Fitting a nanobody to a DUF5619 domain

The target was a DUF5619 domain-containing protein from a Deltaproteobacteria bacterium: MLVNSSCKALEKRHLKNPISVQFNESPLDFEKAKGLAMDIAKKRSEDPMLLAWYDKKAARFSPSVECCDQEKPSWLVYAESRGADIIVEINDLEYVFAFCGSTM

The starting binder was a 125-residue nanobody: QVQLVESGGGSVQAGGSLRLSCAASGTTDLILLMGWFRQAPGKEREGVAALFAISGRTYYADSVKGRFTVSLDNAKNTVYLQMNSLKPEDTALYYCAAFGLVDRPGGRARLKEYWGQGTQVTVSA

The two are predicted to dock like this:
């Protein structure tokens, strides 16, 4: 499937109430960033579910959802539509993870 | 605030073992990650081992995999580094570090880092 050039690039303003962290003490890869984000989410909810993510350096994201007529990335719109309420942003948008908390 | 106190360093012959301890005190419920870093003279500080406090997931530098084990005693807020099959290149000042999630005004949070003062490990050939 061709990359949709009309997809909106991620900007900090797109994130609603993110938990924004800097971790520069060792190189992060995706698996370490995901682990950090999961533990952060677990401070907010007992059993958070990862709905979407973004890896800037790798130019990858999940889910691969068709672009929509929105100001923000389709993967983020997807996560919000599924109830994402825990957003973790690491190192100035190098990684973003969107979770749904299972309880308040 | 969090205070970290390391112990267990010392001198040992190559092939030997040491166990480092790092006791955390203060507002330790903020801690997400605890780990061990080391710095040899004239070299950059490097991460050795880390443990995510909630999930229990561990990470190791390639140079220590299979030889070092990090663990946590939650009841004592103490992280351990078991160092086996020590080599002269393991000689360094070993630091305990903790990274806690701290809420800030305006709804943002950040990781705050806390460091011990270090404990020396010397491995003789």
């Amino acid at each position: 499937m061709l990359v949709n050039s009309s997809c909106k690039a991620l900007e900090k303003r797109h994130l609603k109430n993110p938990i924004s962290v800097q971790f520069n003490e060792s190189p992060l890869d995706f698996e370490k960033a995901k682990g950090l984000a999961m533990d952060i989410a677990k401070k907010r909810s007992e059993d958070p579910m990862l709905l979407a993510w973004y890896d800037k350096k790798a130019a990858r994201f999940s889910p691969s959802v068709e672009c929509c007529d929105q100001e923000k990335p389709s993967w983020l719109v997807y996560a919000e539509s599924r109830g994402a309420d825990i957003i973790v942003e690491i190192n100035d948008l190098e990684y973003v993870f969107a979770f749904c908390g299972s309880t308040m | 605030q969090v205070q970290l106190v390391e112990s267990g360093g010392g001198s040992v012959q190559a092939g030997g073992s040491l166990r480092l301890s790092c006791a955390a005190s203060g507002t330790t419920d903020l801690i997400l990650l605890m780990g061990w870093f080391r710095q040899a003279p004239g070299k950059e500080r490097e991460g050795v081992a880390a443990l995510f406090a909630i999930s229990g997931r561990t990470y190791y530098a390639d140079s220590v995999k299979g030889r070092f084990t990090v663990s946590l005693d939650n009841a004592k807020n103490t992280v351990y580094l078991q160092m086996n099959s020590l080599k002269p290149e393991d000689t360094a000042l070993y630091y305990c570090a903790a990274f806690g999630l701290v809420d800030r005004p305006g709804g943002r949070a950040r990781l705050k880092e806390y460091w011990g003062q270090g404990t020396q490990v010397t491995v003789s050939a």

The site combined a strand of the target (I19 to Q22), the adjoining loop (F23 and E25) and a helical stretch from E31 to R44. The binder's CDR1 and CDR2 lay against the helical part, while CDR3 met the strand and loop, and framework residues touched the target's E25. Numbering runs sequentially along each chain, without an antibody scheme.

Every structure and binding outcome here was computed, and none was measured. Each round made changes to the template, meaning the best design up to that point.

Round 1. F52→Y/A109→Y was worth a look, because it was predicted to impair binding severely. In the template, F52 of CDR2 rested on the target's helical G35 and L36, while A109 of CDR3 only grazed its I19, S20, V21 and R44. The variant could not be placed reliably, so there were no new contacts to explain the loss. Both changes were dropped.

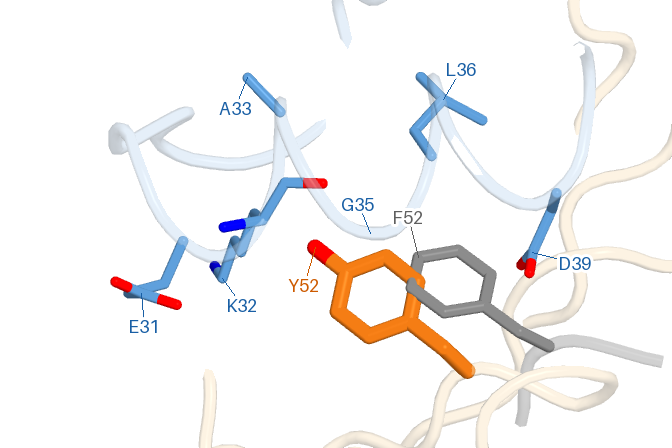
F52→Y beside the target's K32, G35, L36 and D39, with the old side chain gray, the new one orange and target residues blue. Throughout, dashed lines are the polar contacts of just the one model drawn; the text goes by what most predictions agree on, which may be fewer bonds.

Round 2. With A109→Y alone engineered into the binder, the target was predicted to find it a looser partner. A small methyl group beside the target's strand had become a large aromatic ring, and again no trustworthy arrangement emerged. The loss was milder than in round 1, suggesting that F52→Y had added to the cost in that combination. The template stayed.

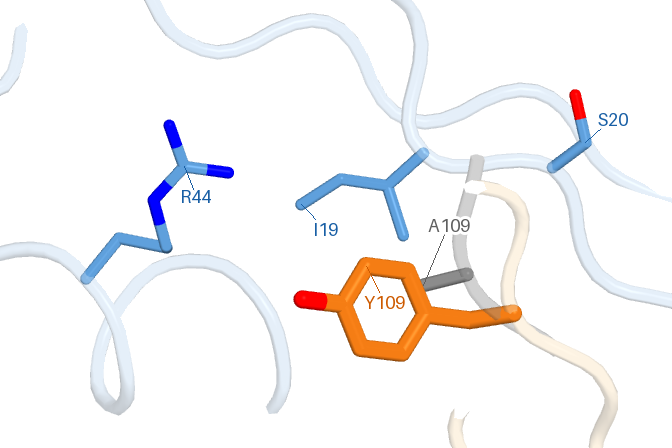
A109→Y with the target's I19, S20 and R44.

Round 3. The binder bearing Y59→F/A109→P was predicted to stick worse than the template. Y59 of CDR2 had leaned on the target's K32, and phenylalanine removed its hydroxyl. Proline at 109 restricted the CDR3 backbone and removed an amide hydrogen. Either could have mattered, but the complex was too uncertain to tell, and neither change was kept.

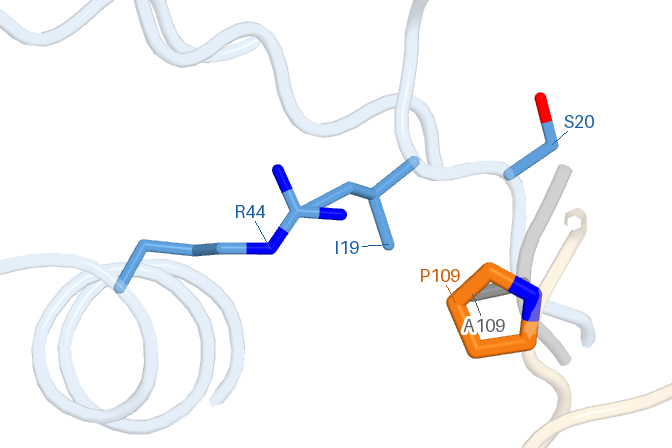
A109→P with the target's I19, S20 and R44.

Round 4. With L32→M in place, the binder matched the template in predicted binding. L32 of CDR1 had nestled against the target's I40 and K43. The longer, more flexible methionine kept those contacts and reached D39, while the binder's Y59 picked up the target's E31. The wider contact brought no clear benefit, so the template was unchanged.

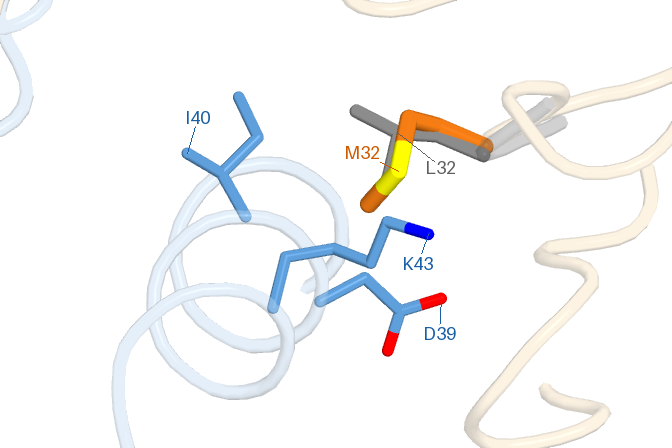
L32→M among the target's D39, I40 and K43.

Round 5. Adding L33→I/F52→Y/R110→K/E113→P was expected to make binding tighter. I33 sat against the target's F23, as leucine had. Y52 stayed on the target's G35 and L36 and added a hydrogen bond to the backbone of its K32, while K110 remained marginal, just brushing S20.

The binder's E113 had been close to the target's E25, another negative charge, and proline replaced that pairing with nonpolar contact, although the binder's R45 lost its salt bridge to E25. Relief of repulsion and the new hydrogen bond were both plausible contributors, but no change could be credited alone. All four entered the template.

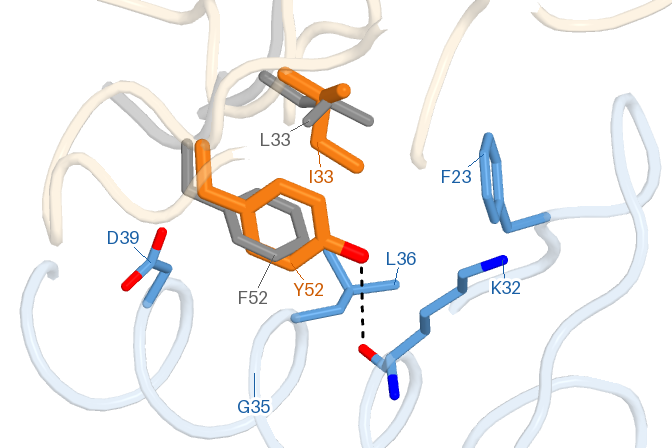
F52→Y and L33→I with the target's F23, K32, G35, L36 and D39.

Round 6. L30→N deserved a look, as it improved predicted binding. This CDR1 position made only glancing contact with the target's K43, both before and after, so the contacts did not explain the gain. A polar side chain may simply have suited the edge of the interface better than leucine. N30 was carried forward.

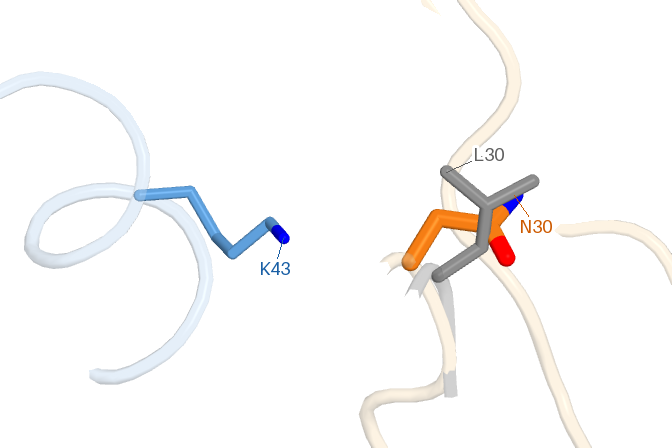
L30→N near the target's K43.

Round 7. Once L32→M/A109→Y was engineered in, the target was predicted to find the binder a tighter partner. M32 again covered the target's D39, I40 and K43. Where alanine had hardly made contact, Y109 lay against the target's I19 and V21, and its backbone hydrogen-bonded to that of S20 and Q22, much as neighbouring strands pair in a sheet.

Elsewhere, the binder's I54 gained a backbone hydrogen bond to the target's D39, and L101 took over from L111 against V21. The binder's D29 lost its bond to K43, and its F37 left E25. On the starting sequence, L32→M had been neutral and A109→Y harmful, so the benefit apparently depended on their pairing or on the intervening changes. Both joined the template.

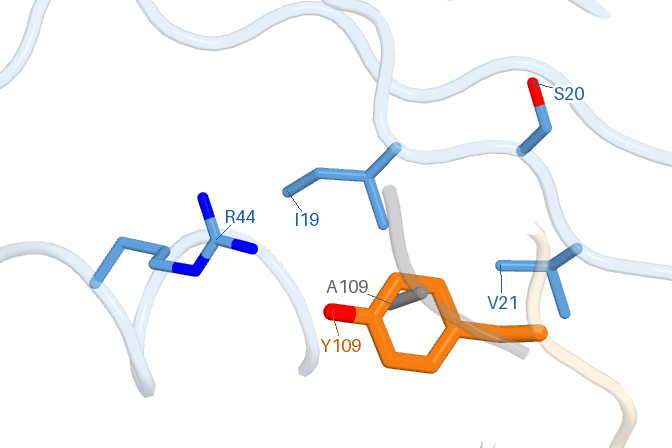
A109→Y alongside the target's I19, S20, V21 and R44.

Round 8. The binder carrying I54→H was predicted to hold the target far worse than the template did. I54 of CDR2 had lain against the target's D39, K42 and K43. Histidine kept the backbone hydrogen bond to D39 but lost touch with K42, and new hydrogen bonds from the binder's N30 to K43 and A53 to D39 did not compensate. A flat, polar ring probably fitted the lysines' hydrocarbon stems less well than branched isoleucine. I54 stayed.

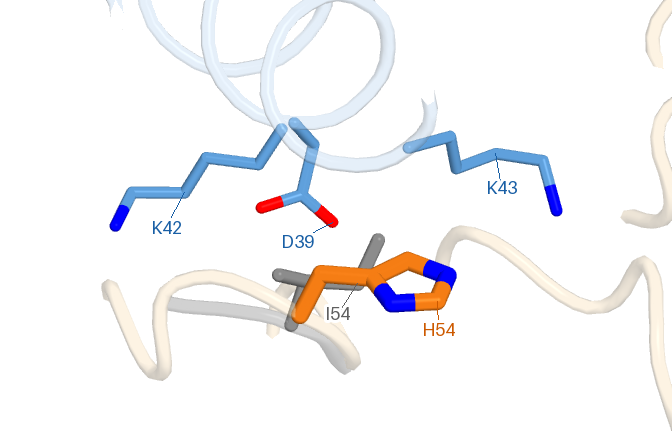
I54→H with the target's D39, K42 and K43.

Round 9. With Y59→R/F99→P in place, the binder fell far short of the template in the prediction. Y59 had touched the target's E31 and K32 and hydrogen-bonded to the E31 backbone, while F99 of CDR3 had covered its F23 and E25. With both rings gone, the binder docked differently, putting R59 on the target's M104 and P99 on its V65 and Y78. Either ring, or both, may have anchored the original arrangement. The pair was discarded.

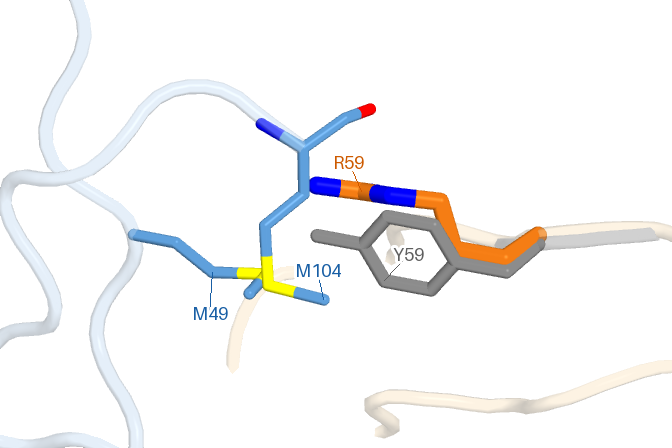
Y59→R with the target's M49 and M104, the old binder laid onto the new pose.

Round 10. Introducing I54→M was expected to weaken binding. Methionine preserved the backbone hydrogen bond to the target's D39 and the contacts with D39 and K42, but let go of K43. Histidine had lost one lysine and methionine the other, which suggested that isoleucine's shape mattered because it reached both. The template kept I54.

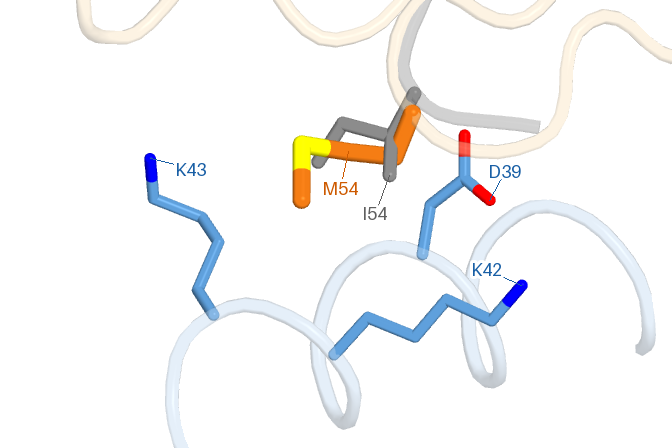
I54→M with the target's D39, K42 and K43.

Round 11. I33→Y merited a look, because it sharply reduced predicted binding. Tyrosine met the target's F23 just as isoleucine had, and the binder's D29 even regained its backbone hydrogen bond to K43, so the contacts offered no clear cause. A position that had accepted leucine and isoleucine may have been poorly suited to a bulky ring with a polar tip. The change was dropped.

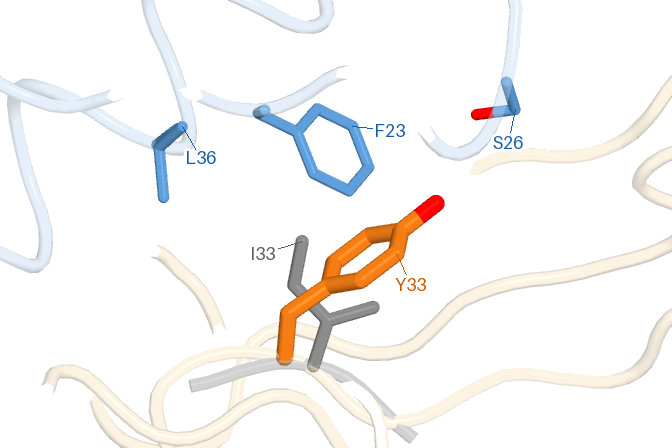
I33→Y with the target's F23, S26 and L36.

Round 12. With I33→R/S55→T/F99→E/Y109→I built in, the target was predicted to find the binder a much looser partner. Charges replaced I33 and F99, which had both packed against the target's F23, and F99 had also adjoined its acidic E25. S55 had hydrogen-bonded to the target's D39, and Y109 had lined its strand. No dependable complex was obtained and the blame could not be divided, though charges beside F23 were a reasonable suspect. None was retained.

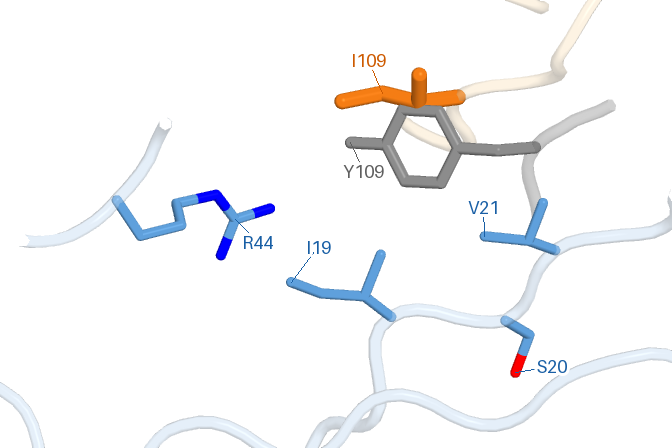
Y109→I with the target's I19, S20, V21 and R44, the variant laid onto the earlier design's pose.

Round 13. The binder bearing R108→G was predicted to stick better than the template. R108 of CDR3 had touched the target's S20 but brought a positive charge close to its K12. Glycine gave up most of that contact and removed the likely repulsion, perhaps also letting the loop settle. The binder's R104 now met the target's Q22 and D29 recovered its bond to K43, while Y109 slipped off V21. This became the template.

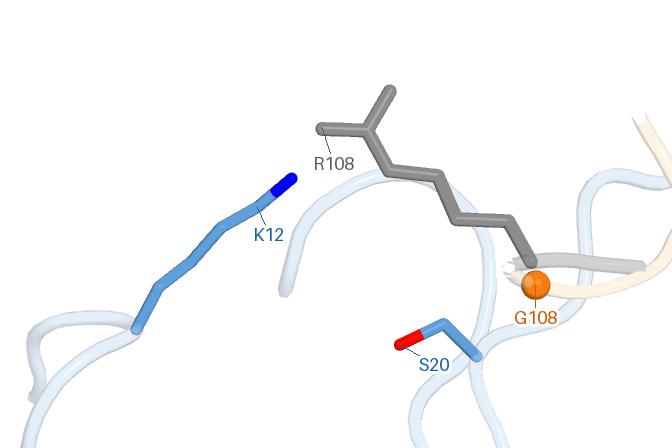
R108→G with the target's K12 and S20.

Round 14. With Y52→K in place, the binder's predicted grip fell far below the template's. Lysine still lay on the target's G35 and L36, but the hydrogen bond to its K32 backbone disappeared, as did the bond from the binder's D29 to K43. Phenylalanine had managed without the K32 bond, so losing the flat ring, or adding positive charge near the target's K32, probably mattered too. Y52 stayed.

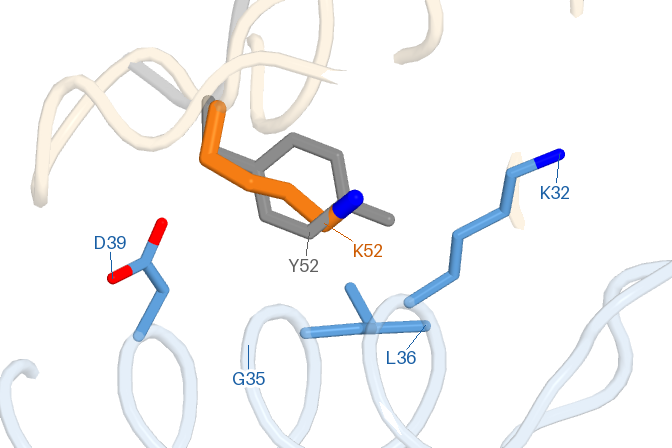
Y52→K with the target's K32, G35, L36 and D39.

Round 15. Adding A53→T was expected to make little difference to binding. Both side chains at this CDR2 position only skimmed the target's D39. The binder's R57 gained a salt bridge to D39, while I54 and D29 lost backbone hydrogen bonds to D39 and K43 respectively, and these shifts may have cancelled out. The template kept alanine.

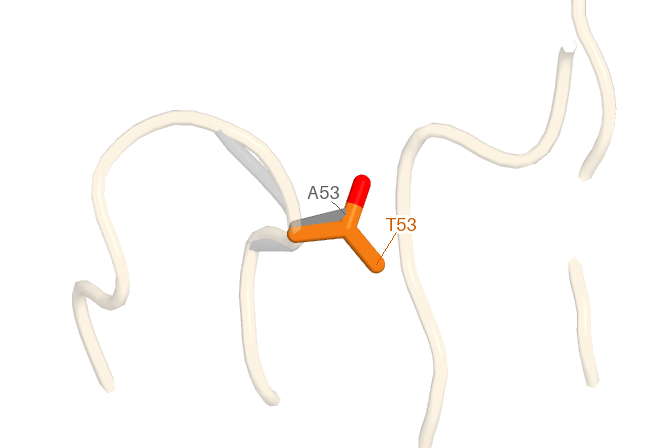
A53→T, with no target residue close enough to be drawn.

Round 16. R104→L was worth a look, because it left predicted binding essentially unmoved. R104 of CDR3 had rested on the target's Q22, which the shorter leucine scarcely reached. That contact therefore seemed to contribute little, and the template stood.

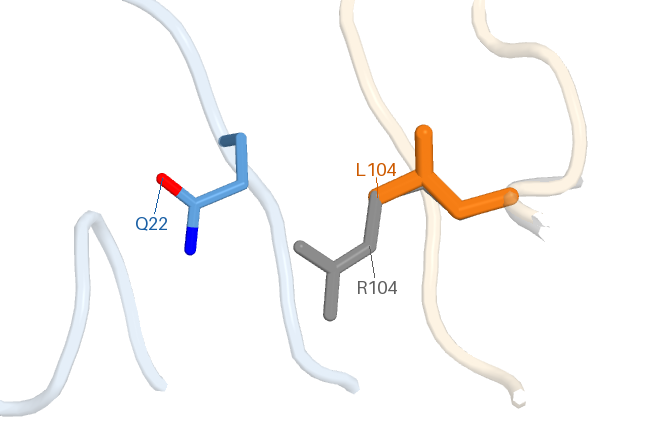
R104→L near the target's Q22.

The best design overall came from round 13 and carried L30→N/L32→M/L33→I/F52→Y/R108→G/A109→Y/R110→K/E113→P. It had a confidently modelled interface and was predicted to bind far better than the starting nanobody.

Its sequence was: QVQLVESGGGSVQAGGSLRLSCAASGTTDNIMIMGWFRQAPGKEREGVAALYAISGRTYYADSVKGRFTVSLDNAKNTVYLQMNSLKPEDTALYYCAAFGLVDRPGGGYKLKPYWGQGTQVTVSA

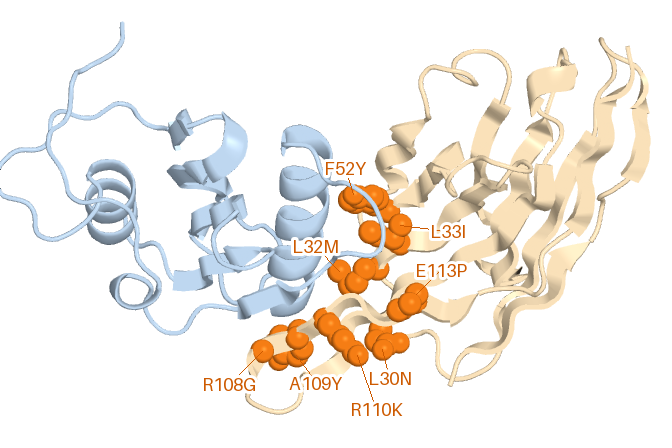
The whole final complex, with the target pale blue, the binder pale orange and side chains that differ from the start as orange spheres.

Along this target's helical face, the predictions favored an aromatic ring at binder position 52 over G35 and L36, and isoleucine at 54 spanning K42 and K43. Leucine or methionine served at 32 against the target's I40. The best design also kept S55 hydrogen-bonded to the target's D39 and Y59 against its E31 and K32, though neither was tested alone.

Around the target's F23, they favored hydrophobic cover from the binder's I33, F99 and L111. Along the strand, the binder's Y109 and L111 made backbone pairings with S20 and Q22, although tyrosine at 109 was part of a gain only in the later background. At the margins, the preferred designs had asparagine at 30 and uncharged residues at 108 and 113, while 53 and 104 each tolerated a substitution.

The predictions argued against tyrosine at binder position 33, lysine at 52, histidine or methionine at 54, and removing the rings at 59 and 99 together. They also favored keeping positive charge away from the target's K12 and, less certainly, negative charge away from its E25.